The target is a two-component response regulator from a Candidatus Omnitrophica bacterium. Its site combines helical surface with neighbouring loops, and the binder is a 65-residue miniprotein that meets it with two helices. Every structure and binding effect here comes from computation rather than measurement.

Target sequence: MTDKKRILIVEDEKAMVDMLTIRLAKDGNYEIISAYDGQEGLQMAQKQNPDLIILDLMLPKLDGYKVCRMLKFSDIHKNIPIIIYSARTQEHDKKLAQECGADAYIPKTLGQSVLVDKIKKILSS

Starting binder: QSLREQLRDKRAKLATFLVPFAELAEMYREARGRTREKIIKIFEEALRRFRELEREAEELERRLQ

Each round is compared with the baseline, the best design so far, and its substitutions are kept only if they improve on it.

If the binder is given Arg49Lys, it will likely bind the target far worse. Arg49, on the second helix, forms a salt bridge with target Glu13. Lysine still touches that glutamate but loses the bridge. Positive charge alone seems insufficient, perhaps because the pairing needs arginine's longer reach and broad guanidinium group.

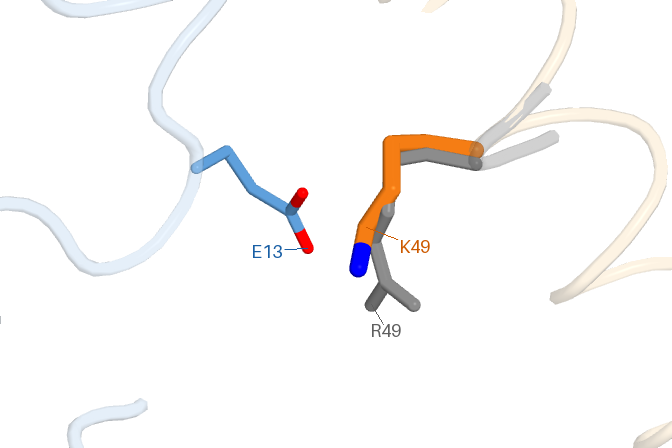
Arg49Lys beside target Glu13, with the old side chain in gray, the new one in orange and target residues in blue. Throughout, dashed lines are the polar contacts of just the one model drawn; the text counts only contacts that most of the models share.

With Phe17Tyr installed, the design is predicted to be a superior binder, and it becomes the baseline. On the first helix, Phe17 rests against target Met16 alone. Tyrosine also covers target Ala15 and Met19 and hydrogen-bonds to Glu13, while binder Phe21 comes into contact with Met19. An aromatic ring with a polar tip plausibly suits this border between methionines and an acid.

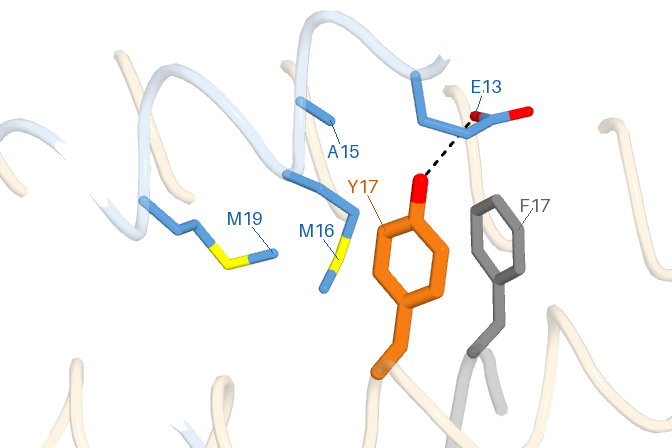
Phe17Tyr with target Glu13, Ala15, Met16 and Met19.

The Lys38Glu form is expected to grip the target about as tightly, so it is not kept. Either side chain lies against target Ile22 from the second helix, suggesting that charge matters little here.

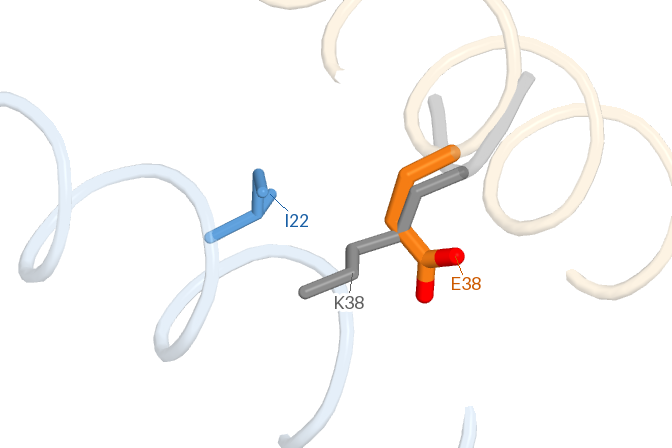
Lys38Glu beside target Ile22.

Carrying Lys13Gln/Ile42Val, the binder forms a stronger predicted interaction, and both substitutions join Tyr17 in the baseline. On the first helix, glutamine trades lysine's salt bridges with target Asp12 and Glu13 for a hydrogen bond to Glu13, while Tyr17 loses its own. On the second, the smaller valine keeps isoleucine's contacts with target Asp18, Met19 and Ile22. Binder Glu45 also no longer sits close to Asp18, which may relieve repulsion. Neither substitution can be credited separately.

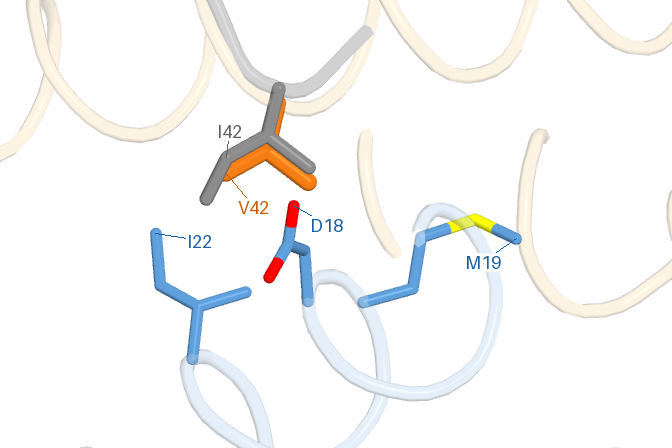
Ile42Val with target Asp18, Met19 and Ile22.

Given Leu24Val/Val42Glu, the binder will likely bind far worse. Shortening Leu24 on the first helix almost removes its contact with target Met19. Glu42 leaves that methionine too, and puts a negative charge beside target Asp18. Lost hydrophobic packing and repulsion could both contribute.

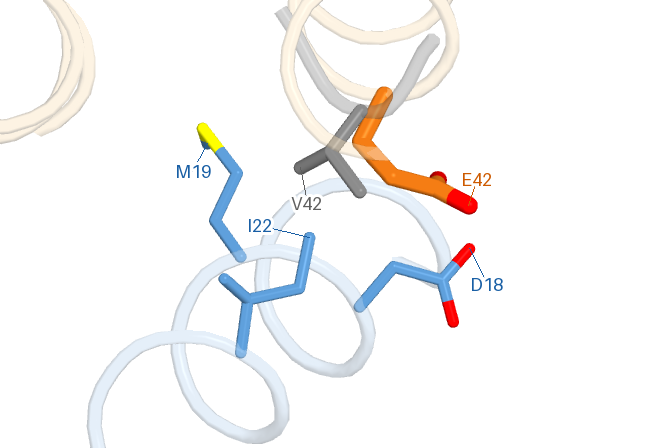
Val42Glu with target Asp18, Met19 and Ile22.

With Ala46Ile, the models give a greatly inferior binder. Ala46, on the second helix, sits against target Met19, whereas isoleucine meets Ala15 and Met16 instead. Binder Tyr17 loses Ala15 and Met19, so the larger, branched side chain probably intrudes on space the ring needs.

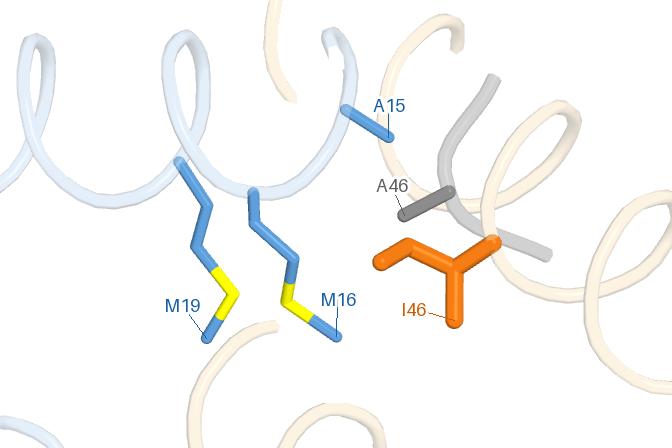
Ala46Ile with target Ala15, Met16 and Met19.

The Ala15Gly/Val42Met form is predicted to grip much less tightly. Binder Ala15 only grazes target Thr109, while Val42 fits against Asp18, Met19 and Ile22. The variant cannot be placed reliably on the target, so there are no new contacts to interpret. Glycine might loosen the first helix, or methionine might crowd the interface.

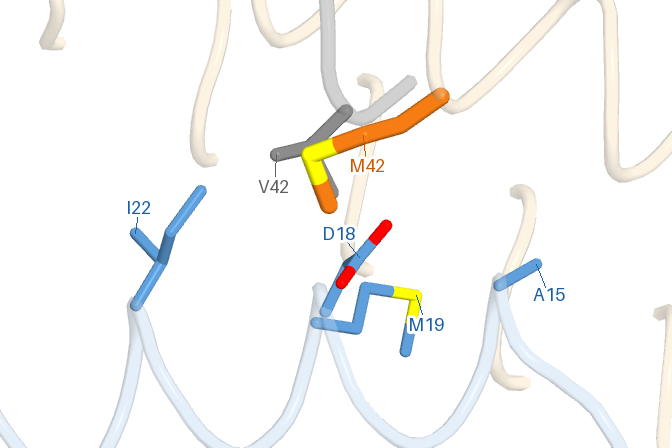
Val42Met with target Ala15, Asp18, Met19 and Ile22.

Carrying Ala22Gly/Arg63Ala, the binder roughly matches the baseline in computed strength, and the pair is set aside. Neither position, one on each helix, touches the target consistently before or after. Binder Phe21 slips off target Met19 at no evident cost.

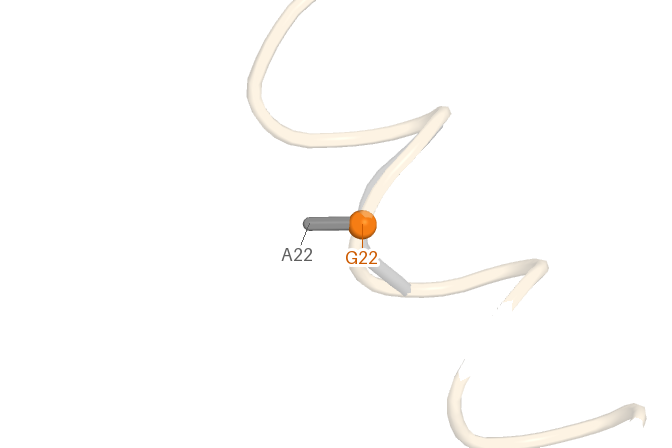
Ala22Gly, with no target residue near enough to be drawn.

If the binder receives Leu24Tyr/Arg49Lys, it will likely bind far worse. Tyrosine keeps leucine's contact with target Met19, but lysine again loses the salt bridge and scarcely reaches target Glu13 or Ala15. Arg49Lys was costly alone and may explain the result, leaving Tyr24's own effect unknown.

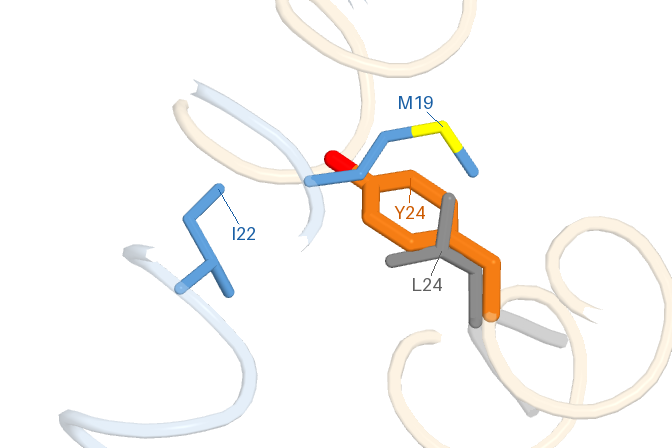
Leu24Tyr with target Met19 and Ile22.

With Arg8Tyr installed, the design is a roughly equivalent binder in the models, and the baseline stands. Arg8, early in the first helix, has no consistent partner. Tyrosine lies against target Gln90 and hydrogen-bonds to it, a reminder that an added peripheral contact need not bring a gain.

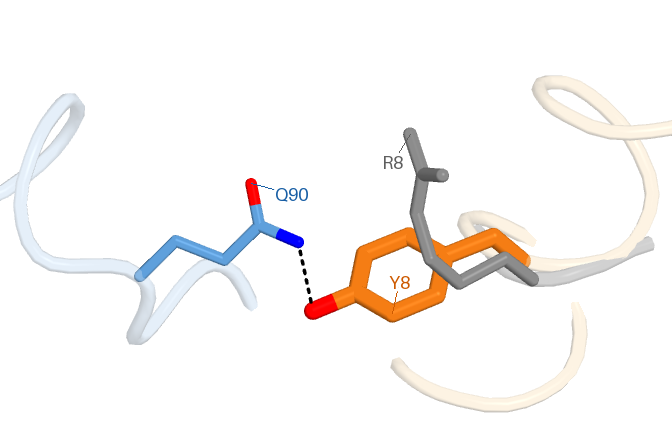
Arg8Tyr beside target Gln90.

The Arg8Tyr/Arg49Asn form is expected to hold the target far less tightly. Tyr8 now only brushes target Gln90. The short, neutral asparagine hardly reaches target Glu13 or Ala15 and cannot form a salt bridge. Since Arg8Tyr alone made little difference, losing Arg49 is the likely cause.

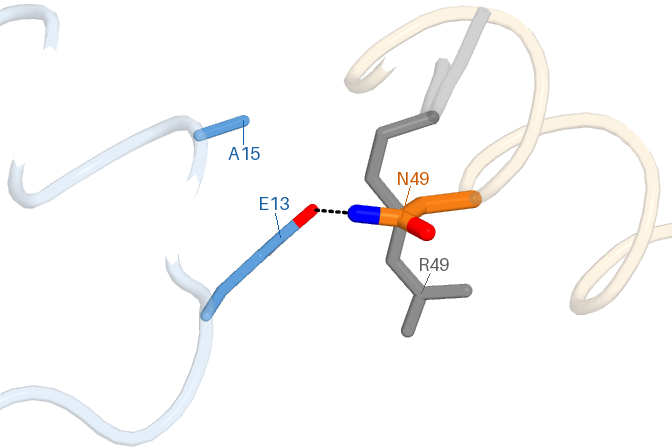
Arg49Asn with target Glu13 and Ala15.

Carrying Ile39Val/Arg49Tyr, the binder makes a much weaker predicted interaction. Position 39, on the second helix, touches target Ile22 with either side chain. Tyr49 is large enough to lie against target Glu13 and Ala15 but lacks the charge for a bridge. Although Val39 is not tested alone, this fits a need for both reach and charge at position 49.

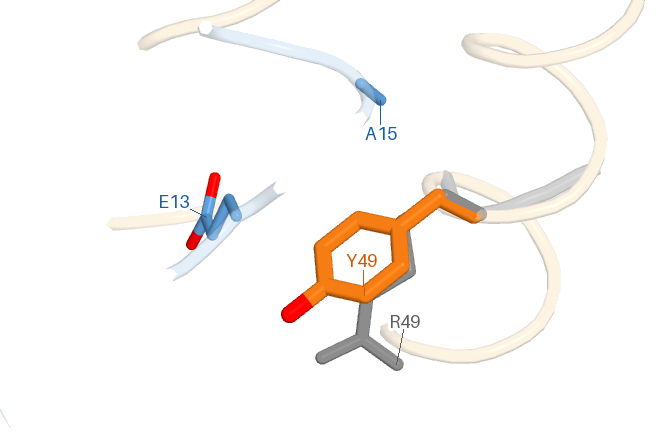
Arg49Tyr with target Glu13 and Ala15.

Given Glu23Gln/Val42His, the binder will likely bind far worse. From the first helix, Glu23 lies against target Gly111 and Gln112 and hydrogen-bonds to the backbone of Gln112 and Ser113, as well as the serine side chain. Glutamine removes its charge, while histidine puts a polar ring in valine's place against target Met19 and Ile22. No reliable bound arrangement emerges, and either change could be responsible.

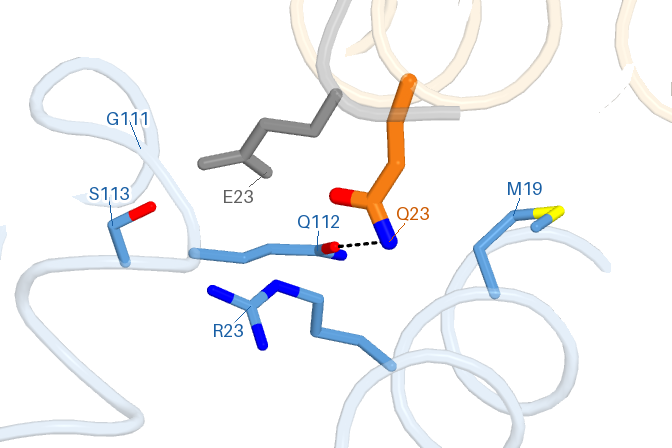
Glu23Gln with target Met19, Arg23, Gly111, Gln112 and Ser113.

With Asp9Gln/Val19Tyr, both on the first helix, the design is predicted to be an inferior binder. Gln9 keeps aspartate's contact with target Met58 but loses its salt bridge to Arg88. Tyr19 extends valine's contact with target Gly111 to Leu110. Meanwhile, binder Glu23 leaves Gly111 and Gln112 and pairs with target Arg23. The lost bridge or the bulky ring may be the cost.

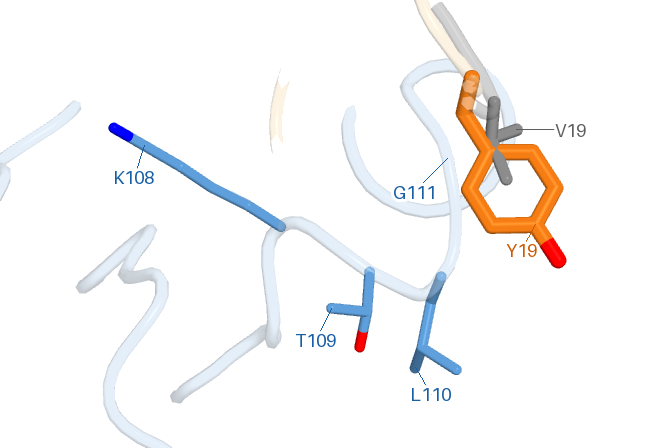
Val19Tyr with target Lys108, Thr109, Leu110 and Gly111.

The Val19Asn/Lys38Met form should grip about as tightly, according to the models, and is not adopted. Asn19 stays against target Gly111 and hydrogen-bonds to the Gln112 backbone, while Met38 settles on target Ile22, which lysine only grazed. Binder Glu23 shifts toward target Arg23 again, so that shift need not be harmful, perhaps because asparagine takes over its bond to Gln112.

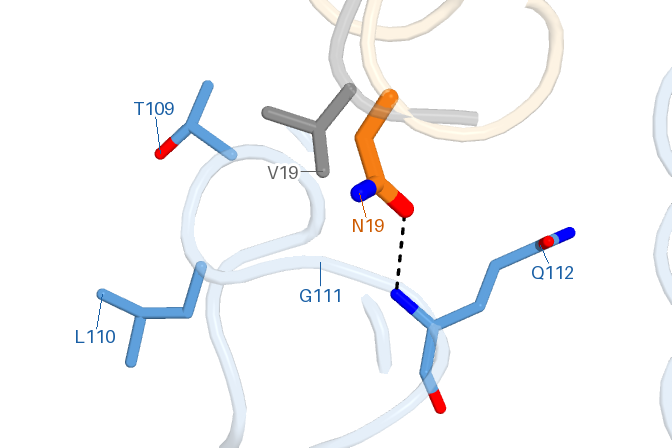
Val19Asn with target Thr109, Leu110, Gly111 and Gln112.

Carrying Glu23Asn, the binder forms a weaker computed interaction than the baseline. Glutamate's network with target Gly111, Gln112 and Ser113 shrinks to hydrogen bonding with Gln112. Backbone NH groups at the start of a helix welcome a carboxylate, and the shorter, neutral amide is probably a poor replacement.

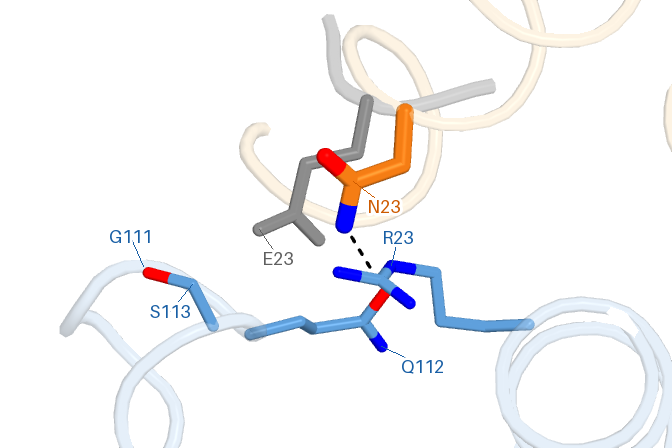
Glu23Asn with target Arg23, Gly111, Gln112 and Ser113.

If the binder is given Tyr17Trp/Lys38Arg, it will likely bind far worse. Tryptophan keeps target Met16 and touches Glu13 but gives up Ala15 and Met19, and binder Gln13 loses its hydrogen bond. Arg38 rests on target Ile22. Position 38 has tolerated other changes, so the larger ring is the likelier cause, though it is not tested alone.

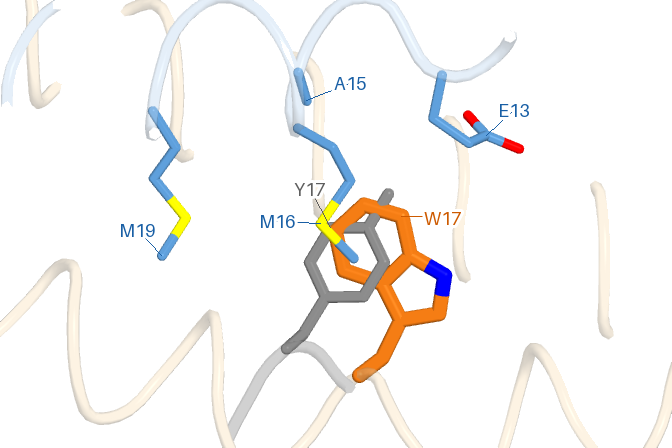
Tyr17Trp with target Glu13, Ala15, Met16 and Met19.

The best design overall carries Lys13Gln/Phe17Tyr/Ile42Val. Its interface is modelled with confidence, and it is predicted to bind far better than the starting binder.

Final binder: QSLREQLRDKRAQLATYLVPFAELAEMYREARGRTREKIIKVFEEALRRFRELEREAEELERRLQ

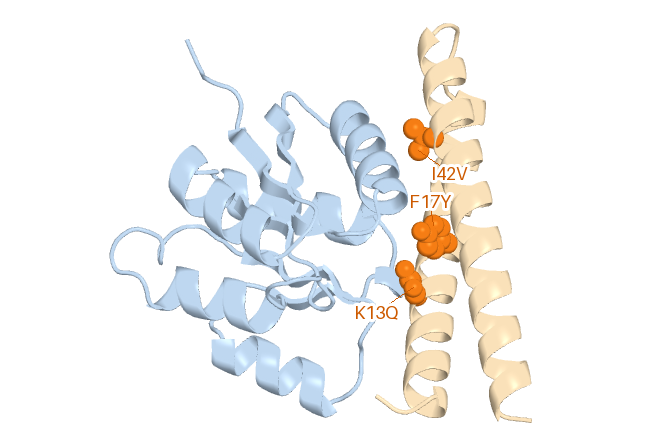
The whole final complex, with the target in pale blue, the binder in pale orange and side chains that differ from the start as orange spheres.

The predictions favor a closely fitted hydrophobic centre around target Met19 and Ile22. The binder supplies it with tyrosine at 17, leucine at 24, a compact nonpolar residue such as valine at 42, and a small alanine at 46, with Pro20, Met27 and Ile39 alongside. Around that centre, the models prefer arginine at 49 for target Glu13 and glutamate at 23 for the Gly111 to Ser113 segment. The best design also uses binder Gln13 against target Glu13, Asp9 against Arg88 and Glu30 against Lys26, though their separate contributions are untested.

Binder positions 8, 22, 38 and 63 appear tolerant. The predictions argue against replacing Arg49, even with lysine, shortening Glu23 to asparagine, or adding bulk at 46. Less certainly, since these came in pairs, they disfavor tryptophan at 17 and glutamate, histidine or methionine at 42.